# Mutating a minibinder against Bll1572

The target is the bacterial protein Bll1572.

Target sequence: MITREELYELVWSAPMIKVAEKFDVSGSYLARVCTALRVPRPERGYWAKLAVGKAPKRPALPEPQPGDPIVWSRTDEL

Starting binder sequence: SEEEEEDEVYDVFVWKLTQFLKRAIAKGGSKRIALNYYLEVVKEIASIATEEDQELLYEIGEKYLSKLQ

Structure prediction before any mutation:
């Protein structure tokens, strides 16, 4: 189980597939988790741009709306 | 989706390449081995790489391979 804040830091620290391996899920499944939790994730090419000092600024983690989930567990339904 | 899978492939190959190159620079690794790995990455992603993707890969090569012997 992880919080929105923890997921945000993870997805901006390594590619989605590497983060997803930690939770034994697919990269596409973790992308759906990010959408459900309203956690922004890097676009294609972010890691290449980061390597050469051209990465865009990370989007801010938006405030949750009333009723939004704020934690995720692998056993949760999406 | 197939598009999301292609994005994942591109990102992970680039990230692994970058991690490898940084480690080689830190440990005095072989430029020849690093160049071979770089060229394999370029080849593996050629069918899914945009022009921007290829330009960024070229920039990665210029930045990191130049630091090896």
């Amino acid at each position: 189980m992880i919080t929105r804040e923890e997921l945000y830091e993870l997805v901006w620290s390594a590619p989605m597939i590497k983060v997803a391996e930690k939770f034994d899920v697919s990269g596409s499944y973790l992308a759906r988790v990010c959408t459900a939790l309203r956690v922004p994730r890097p676009e294609r090419g972010y890691w290449a741009k980061l390597a050469v000092g051209k990465a865009p600024k990370r989007p801010a983690l938006p405030e949750p709306q009333p009723g939004d989930p704020i934690v995720w567990s692998r056993t949760d339904e999406l | 989706s197939e598009e999301e899978e292609e994005d994942e492939v591109y990102d992970v190959f680039v990230w692994k390449l970058t991690q490898f190159l940084k480690r080689a620079i830190a440990k005095g690794g072989s430029k020849r081995i690093a160049l071979n790995y770089y060229l394999e990455v370029v080849k593996e992603i050629a069918s899914i790489a945009t022009e921007e993707d290829q330009e960024l890969l070229y920039e990665i090569g210029e930045k990191y391979l130049s630091k090896l012997q």

All structures here are computed, and every effect on binding is an estimate that no experiment has tested.

## Design 1: Trp15Leu/Glu52Ala

With Trp15Leu/Glu52Ala in place, predicted binding falls far below that of the starting binder, which remains the incumbent. Trp15, in the binder's first helix, lies against target Pro15, Lys18 and Trp47. The smaller leucine reaches the first two but not Trp47. In helix 3, alanine removes the salt bridge from Glu52 to target Lys49. Binder Asp11, Thr18 and Ile60 also lose packing, which suggests that the broad indole ring helps seat the interface.

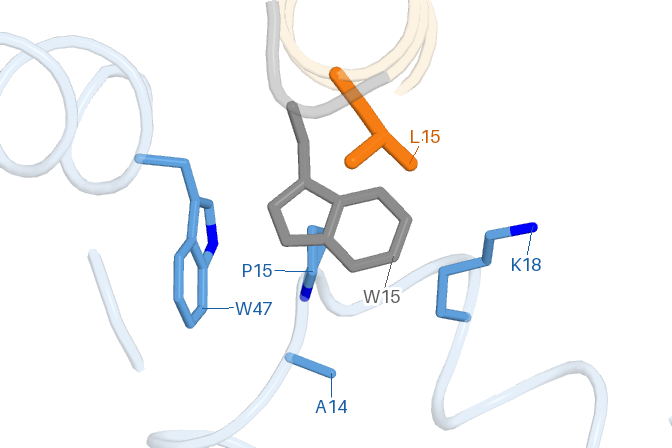
Trp15Leu, with the old side chain in gray, the new one in orange, and target Ala14, Pro15, Lys18 and Trp47 in blue. Only one of the repeated predictions is pictured each time, with dashes for its possible hydrogen bonds; the discussion ignores those that don't recur across predictions.

## Design 2: Glu52Asn/Lys63Met

The modeled complex suggests that Glu52Asn/Lys63Met leaves binding about unchanged, so the incumbent stays. Both mutations lie in helix 3. Asn52 gives up the salt bridge to target Lys49, while Met63 exchanges a hydrogen bond to the backbone of target Ala51 for nonpolar contact with neighboring Val52. Either these polar contacts contribute little, or the new packing offsets their loss.

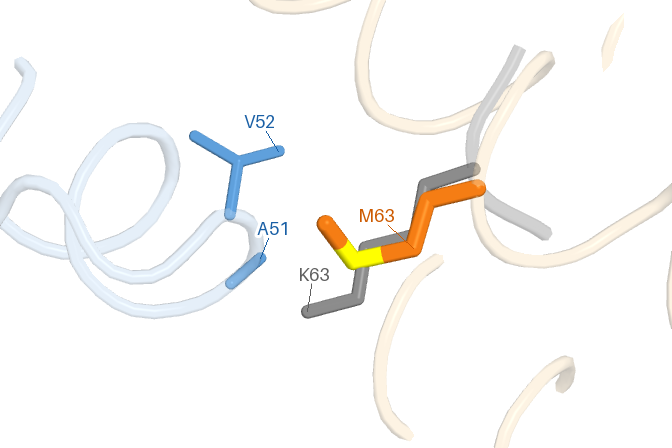
Lys63Met beside target Ala51 and Val52.

## Design 3: Glu3Gln/Ala49Leu

The predicted effect of Glu3Gln/Ala49Leu on binding is positive, and this design becomes the incumbent. In helix 1, Glu3 has no stable target contact, and its replacement only grazes target Arg44. Binder position 49, in the loop before helix 3, brushes the same arginine as either alanine or leucine. These marginal contacts do not explain the gain.

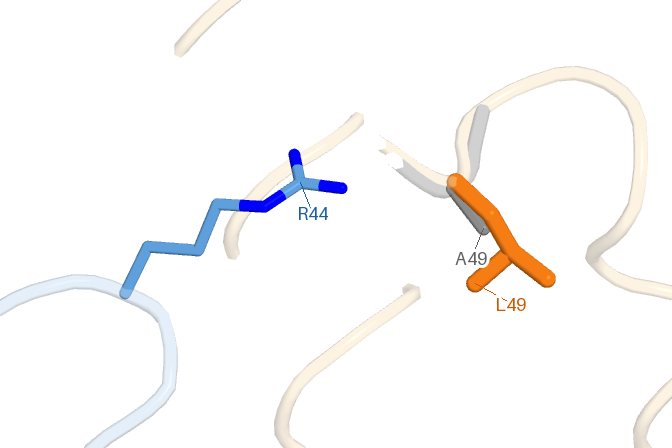
Ala49Leu near target Arg44.

## Design 4: Glu8Tyr/Lys63Tyr

The Glu8Tyr/Lys63Tyr change is predicted to hurt binding severely and is dropped. Glu8, in helix 1, touches target Gly27 and hydrogen-bonds to the backbone of Ser28. Tyrosine spreads over target Met16, Ile17, Gly27, Ser28 and Ala31 and hydrogen-bonds to Arg41. Tyr63 still meets target Val52 but loses the lysine's bond to Ala51.

Binder Glu4 and Glu5 gain polar contacts, while losses elsewhere include the hydrogen bond from the backbone of binder Ile48 to target Arg44. One or both bulky rings may shift the binder at the expense of existing contacts.

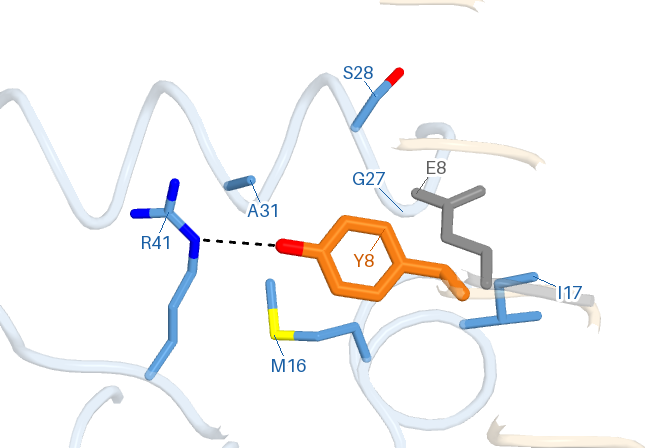
Glu8Tyr among target Met16, Ile17, Gly27, Ser28, Ala31 and Arg41.

## Design 5: Asp11Phe/Trp15Met

With Asp11Phe/Trp15Met in place, computed binding falls steeply, and the incumbent stands. In helix 1, Asp11 hydrogen-bonds to the backbone of target Gly45 and joins binder Trp15 against target Trp47. The mutant cannot be placed reliably, so its contacts are unknown. Plausibly, phenylalanine cannot supply the hydrogen bond and methionine cannot match the flat indole surface.

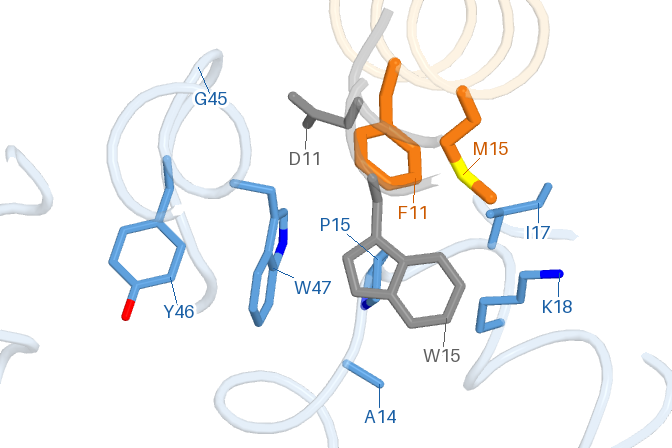
Asp11Phe/Trp15Met with target residues including Pro15, Lys18, Gly45 and Trp47.

## Design 6: Tyr10Asp/Tyr64Phe

Modeling suggests that Tyr10Asp/Tyr64Phe greatly loosens binding, and the incumbent is kept. Tyr10, in helix 1, rests on target Arg44 and Gly45. Tyr64, in helix 3, touches target Ala51 and hydrogen-bonds to its backbone. The mutations remove a ring at one site and a hydroxyl at the other, but no trustworthy arrangement of the complex emerges to show which matters.

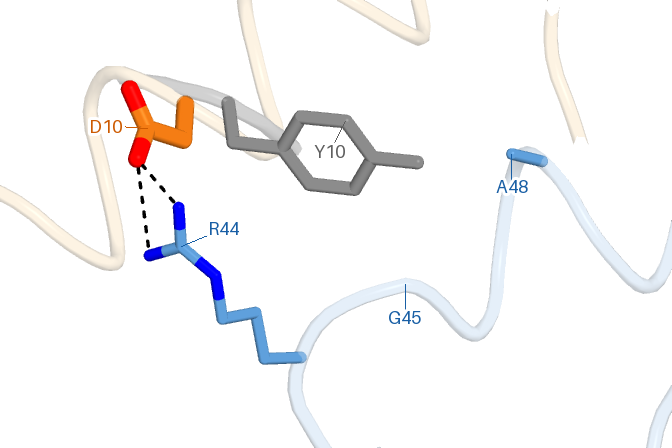
Tyr10Asp with target Arg44, Gly45 and Ala48.

## Design 7: Glu4Gln/Glu6Lys

The expected effect of Glu4Gln/Glu6Lys on binding is strongly negative, and neither mutation is kept. These helix 1 glutamates only skim the target, Glu4 at Ser28 and Glu6 at Arg44. Gln4 remains peripheral, and Lys6 has no lasting contact. Binder Ile48 and Tyr64 lose their hydrogen bonds to the target. A reasonable inference is that a more positive helix is poorly suited to the nearby target arginines.

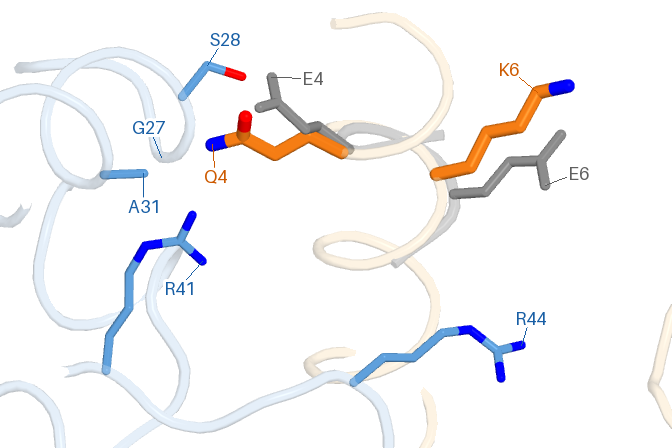
Glu4Gln/Glu6Lys near target Ser28, Ala31, Arg41 and Arg44.

## Design 8: Glu6Asp/Glu52Met

The Glu6Asp/Glu52Met change is roughly neutral for predicted binding, so the incumbent holds. Asp6 preserves both the negative charge and the glancing contact with target Arg44. Met52 forfeits the salt bridge to target Lys49 and finds no other partner. Together with design 2, this suggests that the bridge is dispensable and points to Trp15Leu as the likelier cause of the loss in design 1.

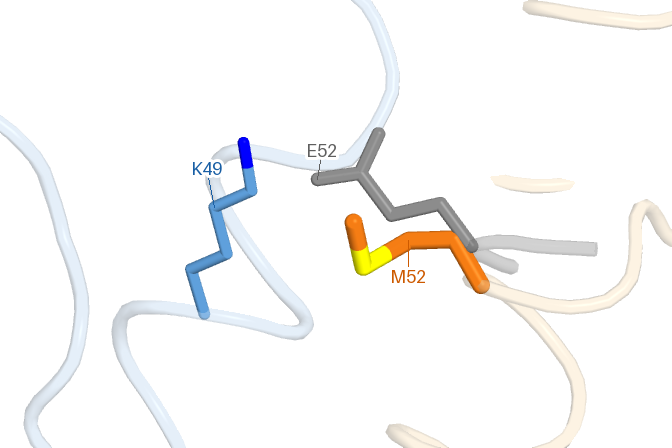
Glu52Met beside target Lys49.

## Design 9: Thr50Glu/Asp53Gln

With Thr50Glu/Asp53Gln in place, modeled binding drops sharply, and the pair is discarded. Asp53, in helix 3, forms a salt bridge with target Arg44, which the binder's loop residue Thr50 lightly touches. Neither replacement holds a target contact, and binder Tyr10 slips from target Arg44 and Gly45 onto Ala48. A carboxylate at position 50 apparently cannot substitute for one positioned at 53.

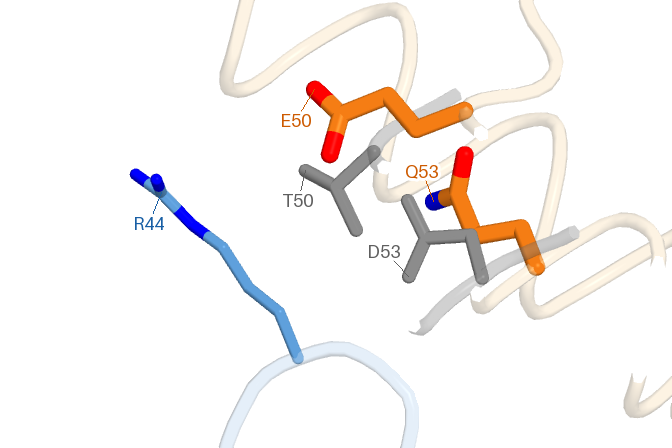
Thr50Glu/Asp53Gln around target Arg44.

## Design 10: Tyr10Glu/Leu49Trp

The modeled complex suggests that Tyr10Glu/Leu49Trp binds far more loosely than the incumbent, which is retained. Glu10 trades the ring's packing against target Arg44 and Gly45 for a salt bridge to that arginine, while Trp49 loses the leucine's faint contact with it. Hydrogen bonds from binder Glu8 and Ile48 disappear, and binder Lys16 approaches the like-charged target Lys18. The new ion pair seems insufficient to pay for these changes.

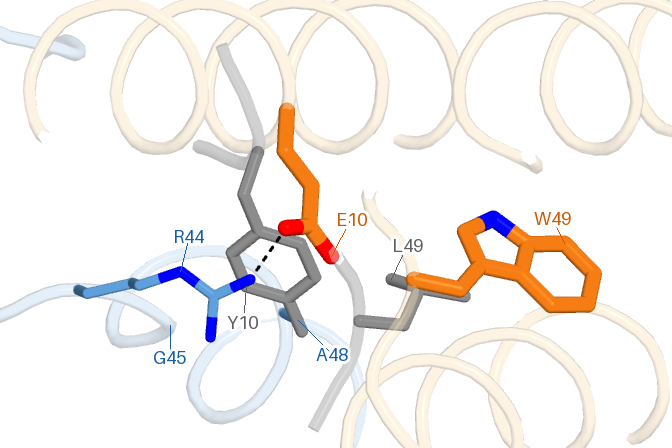
Tyr10Glu/Leu49Trp with target Arg44, Gly45 and Ala48.

## Design 11: Glu8Phe/Lys16Glu

The computed effect of Glu8Phe/Lys16Glu on binding is positive, and both mutations join Glu3Gln/Ala49Leu in a new incumbent. Phe8 gives up the hydrogen bond to target Ser28 but covers target Met16, Ile17, Gly27, Ala31 and Arg41, a largely nonpolar patch suited to a phenyl ring. Farther along helix 1, Glu16 forms a salt bridge with target Lys18, where Lys16 has no steady partner. Binder Glu4 also gains a bridge to target Arg41, although Tyr10 loses contact with target Gly45.

Either mutation could carry the gain. Tyrosine covers much the same patch in design 4, so the opposite outcomes may reflect its hydroxyl or the different accompanying mutations.

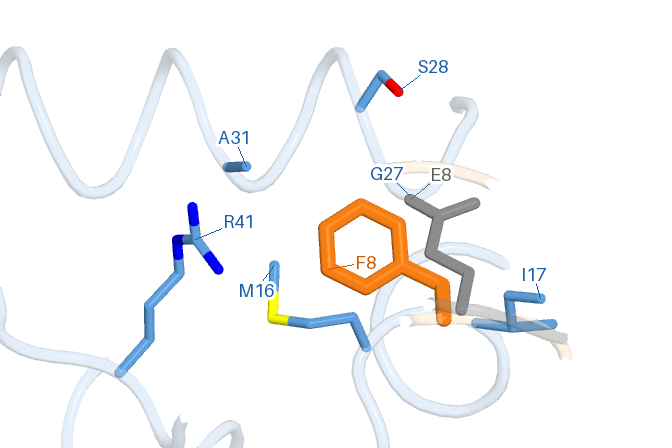
Glu8Phe among target Met16, Ile17, Gly27, Ser28, Ala31 and Arg41.

## Design 12: Tyr10Phe/Tyr37Lys

The Tyr10Phe/Tyr37Lys change is expected to hurt binding badly, and the new incumbent stays. Phe10 still lies against target Arg44, and position 37, in helix 2, has no stable target contact before or after. Nevertheless, binder Ile48 loses its bond to Arg44, and binder Thr18 leaves target Ala51. The cause may be indirect, through the missing hydroxyl or an effect of Lys37 on the binder's fold.

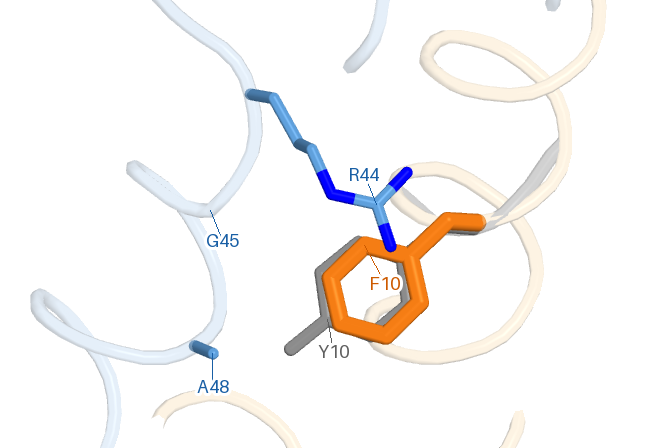
Tyr10Phe beside target Arg44, Gly45 and Ala48.

## Design 13: Glu6Asn/Tyr10Leu

With Glu6Asn/Tyr10Leu in place, predicted binding falls a long way, and the design is set aside. Asn6 loses the glutamate's charge and its slight contact with target Arg44, while Leu10 scarcely reaches that arginine. The hydrogen bonds from binder Ile48 and Tyr64 vanish. A branched aliphatic side chain is probably a poorer partner for arginine than the flat tyrosine ring, though the lost charge may contribute.

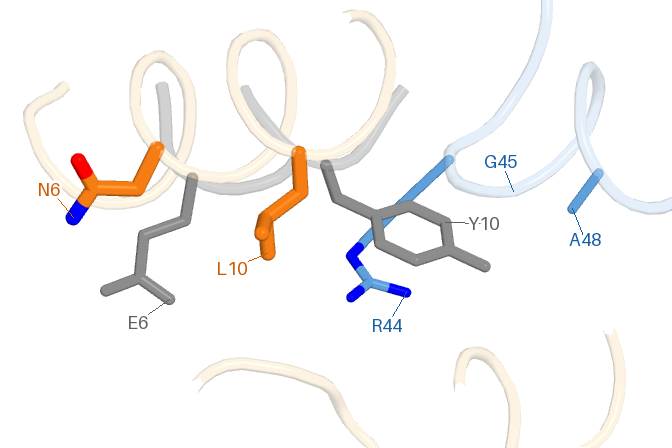
Glu6Asn/Tyr10Leu near target Arg44, Gly45 and Ala48.

## Design 14: Tyr10His/Glu59Asp

The model indicates that Tyr10His/Glu59Asp greatly weakens binding, leaving the incumbent in place. His10 hydrogen-bonds to target Arg44 instead of packing against it. In helix 3, Asp59 maintains the glutamate's salt bridge to target Lys54. Binder Ile48 and Tyr64 again lose their hydrogen bonds. Because the bridge survives, suspicion falls mainly on position 10.

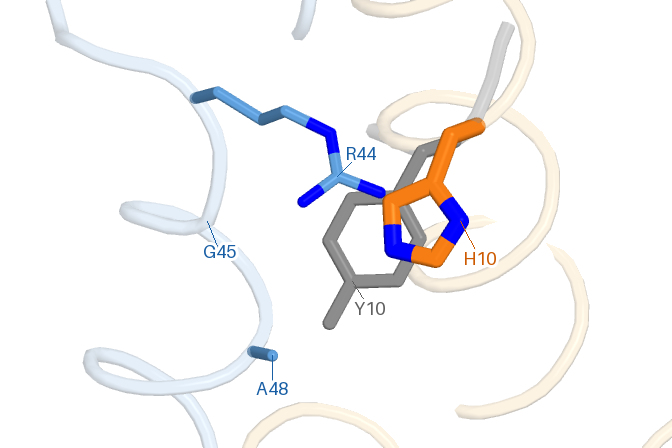
Tyr10His with target Arg44, Gly45 and Ala48.

## Design 15: Tyr10Phe/Glu59Leu

The predicted effect of Tyr10Phe/Glu59Leu on binding is strongly negative, and the incumbent is unchanged. Phe10 stays against target Arg44, but Leu59 loses the salt bridge and merely brushes target Val52 and Lys54. As in design 12, binder Thr18, Ile48 and Lys63 lose contacts. The repetition suggests a role for the Tyr10 hydroxyl, although neither design tests it alone.

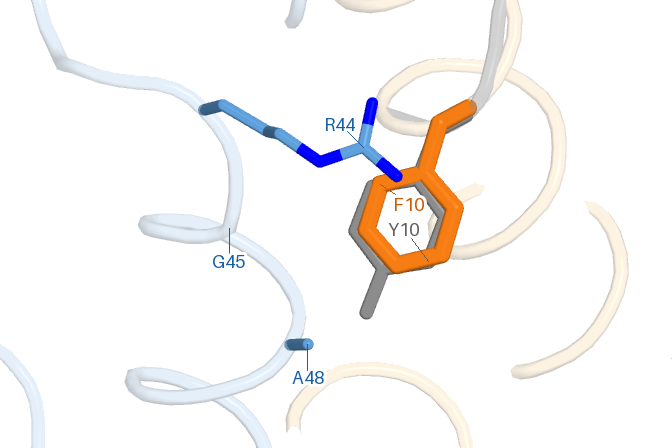
Tyr10Phe and the neighboring target residues Arg44, Gly45 and Ala48.

## Design 16: Tyr10Asn/Glu59Asp

The Tyr10Asn/Glu59Asp change severely hurts modeled binding and is not carried forward. Asp59 keeps the bridge to target Lys54 and adds contact with Val52. The short Asn10, however, leaves target Arg44 without finding another partner, and binder Asp11 loses its hydrogen bond to target Gly45. Removal of the tyrosine is again the likelier cause.

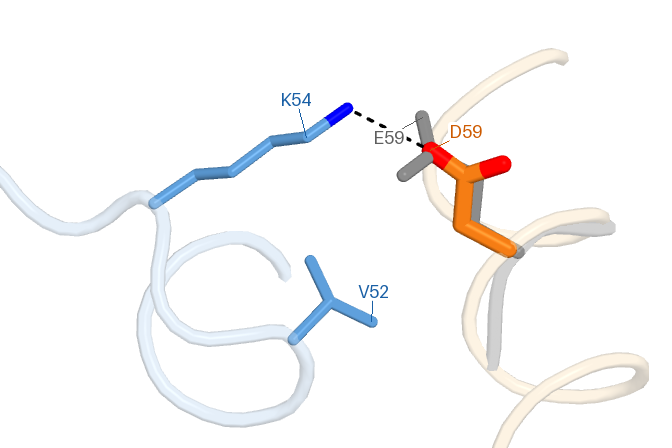
Glu59Asp beside target Val52 and Lys54.

## Design 17: Glu4Val/Glu5Ala

With Glu4Val/Glu5Ala in place, expected binding falls far below the incumbent's, and both mutations are rejected. Early in helix 1, Glu4 forms salt bridges with target Arg32 and Arg41, and Glu5 hydrogen-bonds to target Ser28. Val4 makes no persistent contact, and Ala5 only grazes the serine. Binder Ile48 also loses its bond to target Arg44. Small nonpolar side chains appear ill matched to this basic, polar surface.

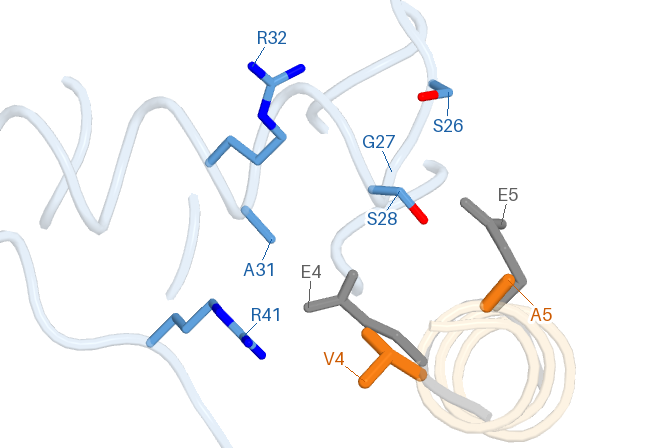
Glu4Val/Glu5Ala with target residues including Ser28, Arg32 and Arg41.

## The resulting binder

The best design overall is design 11, which carries Glu3Gln/Glu8Phe/Lys16Glu/Ala49Leu and is predicted to bind far better than the starting binder.

Final sequence: SEQEEEDFVYDVFVWELTQFLKRAIAKGGSKRIALNYYLEVVKEIASILTEEDQELLYEIGEKYLSKLQ

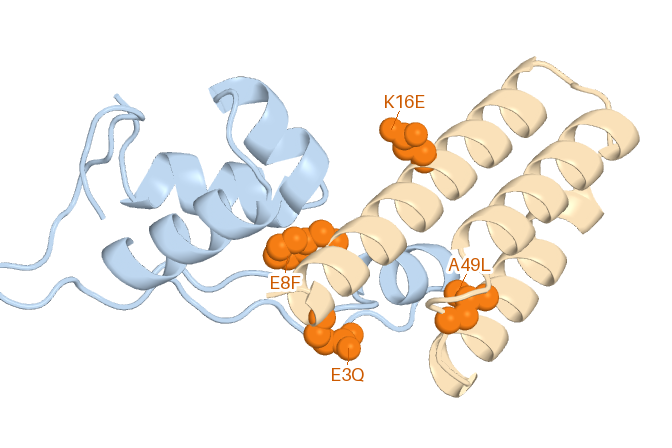
The final complex, with the target in pale blue, the binder in pale orange and the mutated side chains as orange spheres.

## What the target asks of a binder

The predictions favor a binder that surrounds target Arg44 with carboxylates at positions 7 and 53, tyrosine at 10 and the backbone of Ile48. That backbone hydrogen bond disappears in many of the poorest designs. Every replacement of Tyr10, even phenylalanine, fares much worse, though always alongside a second mutation.

Along helix 1, the models favor Asp11 and Trp15 against target Trp47, and phenylalanine at 8 on the patch around target Met16 and Ile17. They also favor acidic side chains facing basic or polar ones: Glu4 toward target Arg32 and Arg41, Glu5 toward target Ser28, and Glu16 toward target Lys18. Binder Gln3 and Leu49 are favored as a pair, for reasons the contacts do not reveal.

In helix 3, Leu56, Ile60 and Tyr64 supply hydrophobic packing around target Ala48 and Ala51, although the first two are never varied. Binder position 52 appears tolerant despite its salt bridge.

The predictions argue against shrinking the aromatic residues at 10 and 15, removing negative charge at positions 4 to 6 or 53, and pairing tyrosines at 8 and 63. A new contact seems to help most when the existing arrangement around target Arg44 survives it.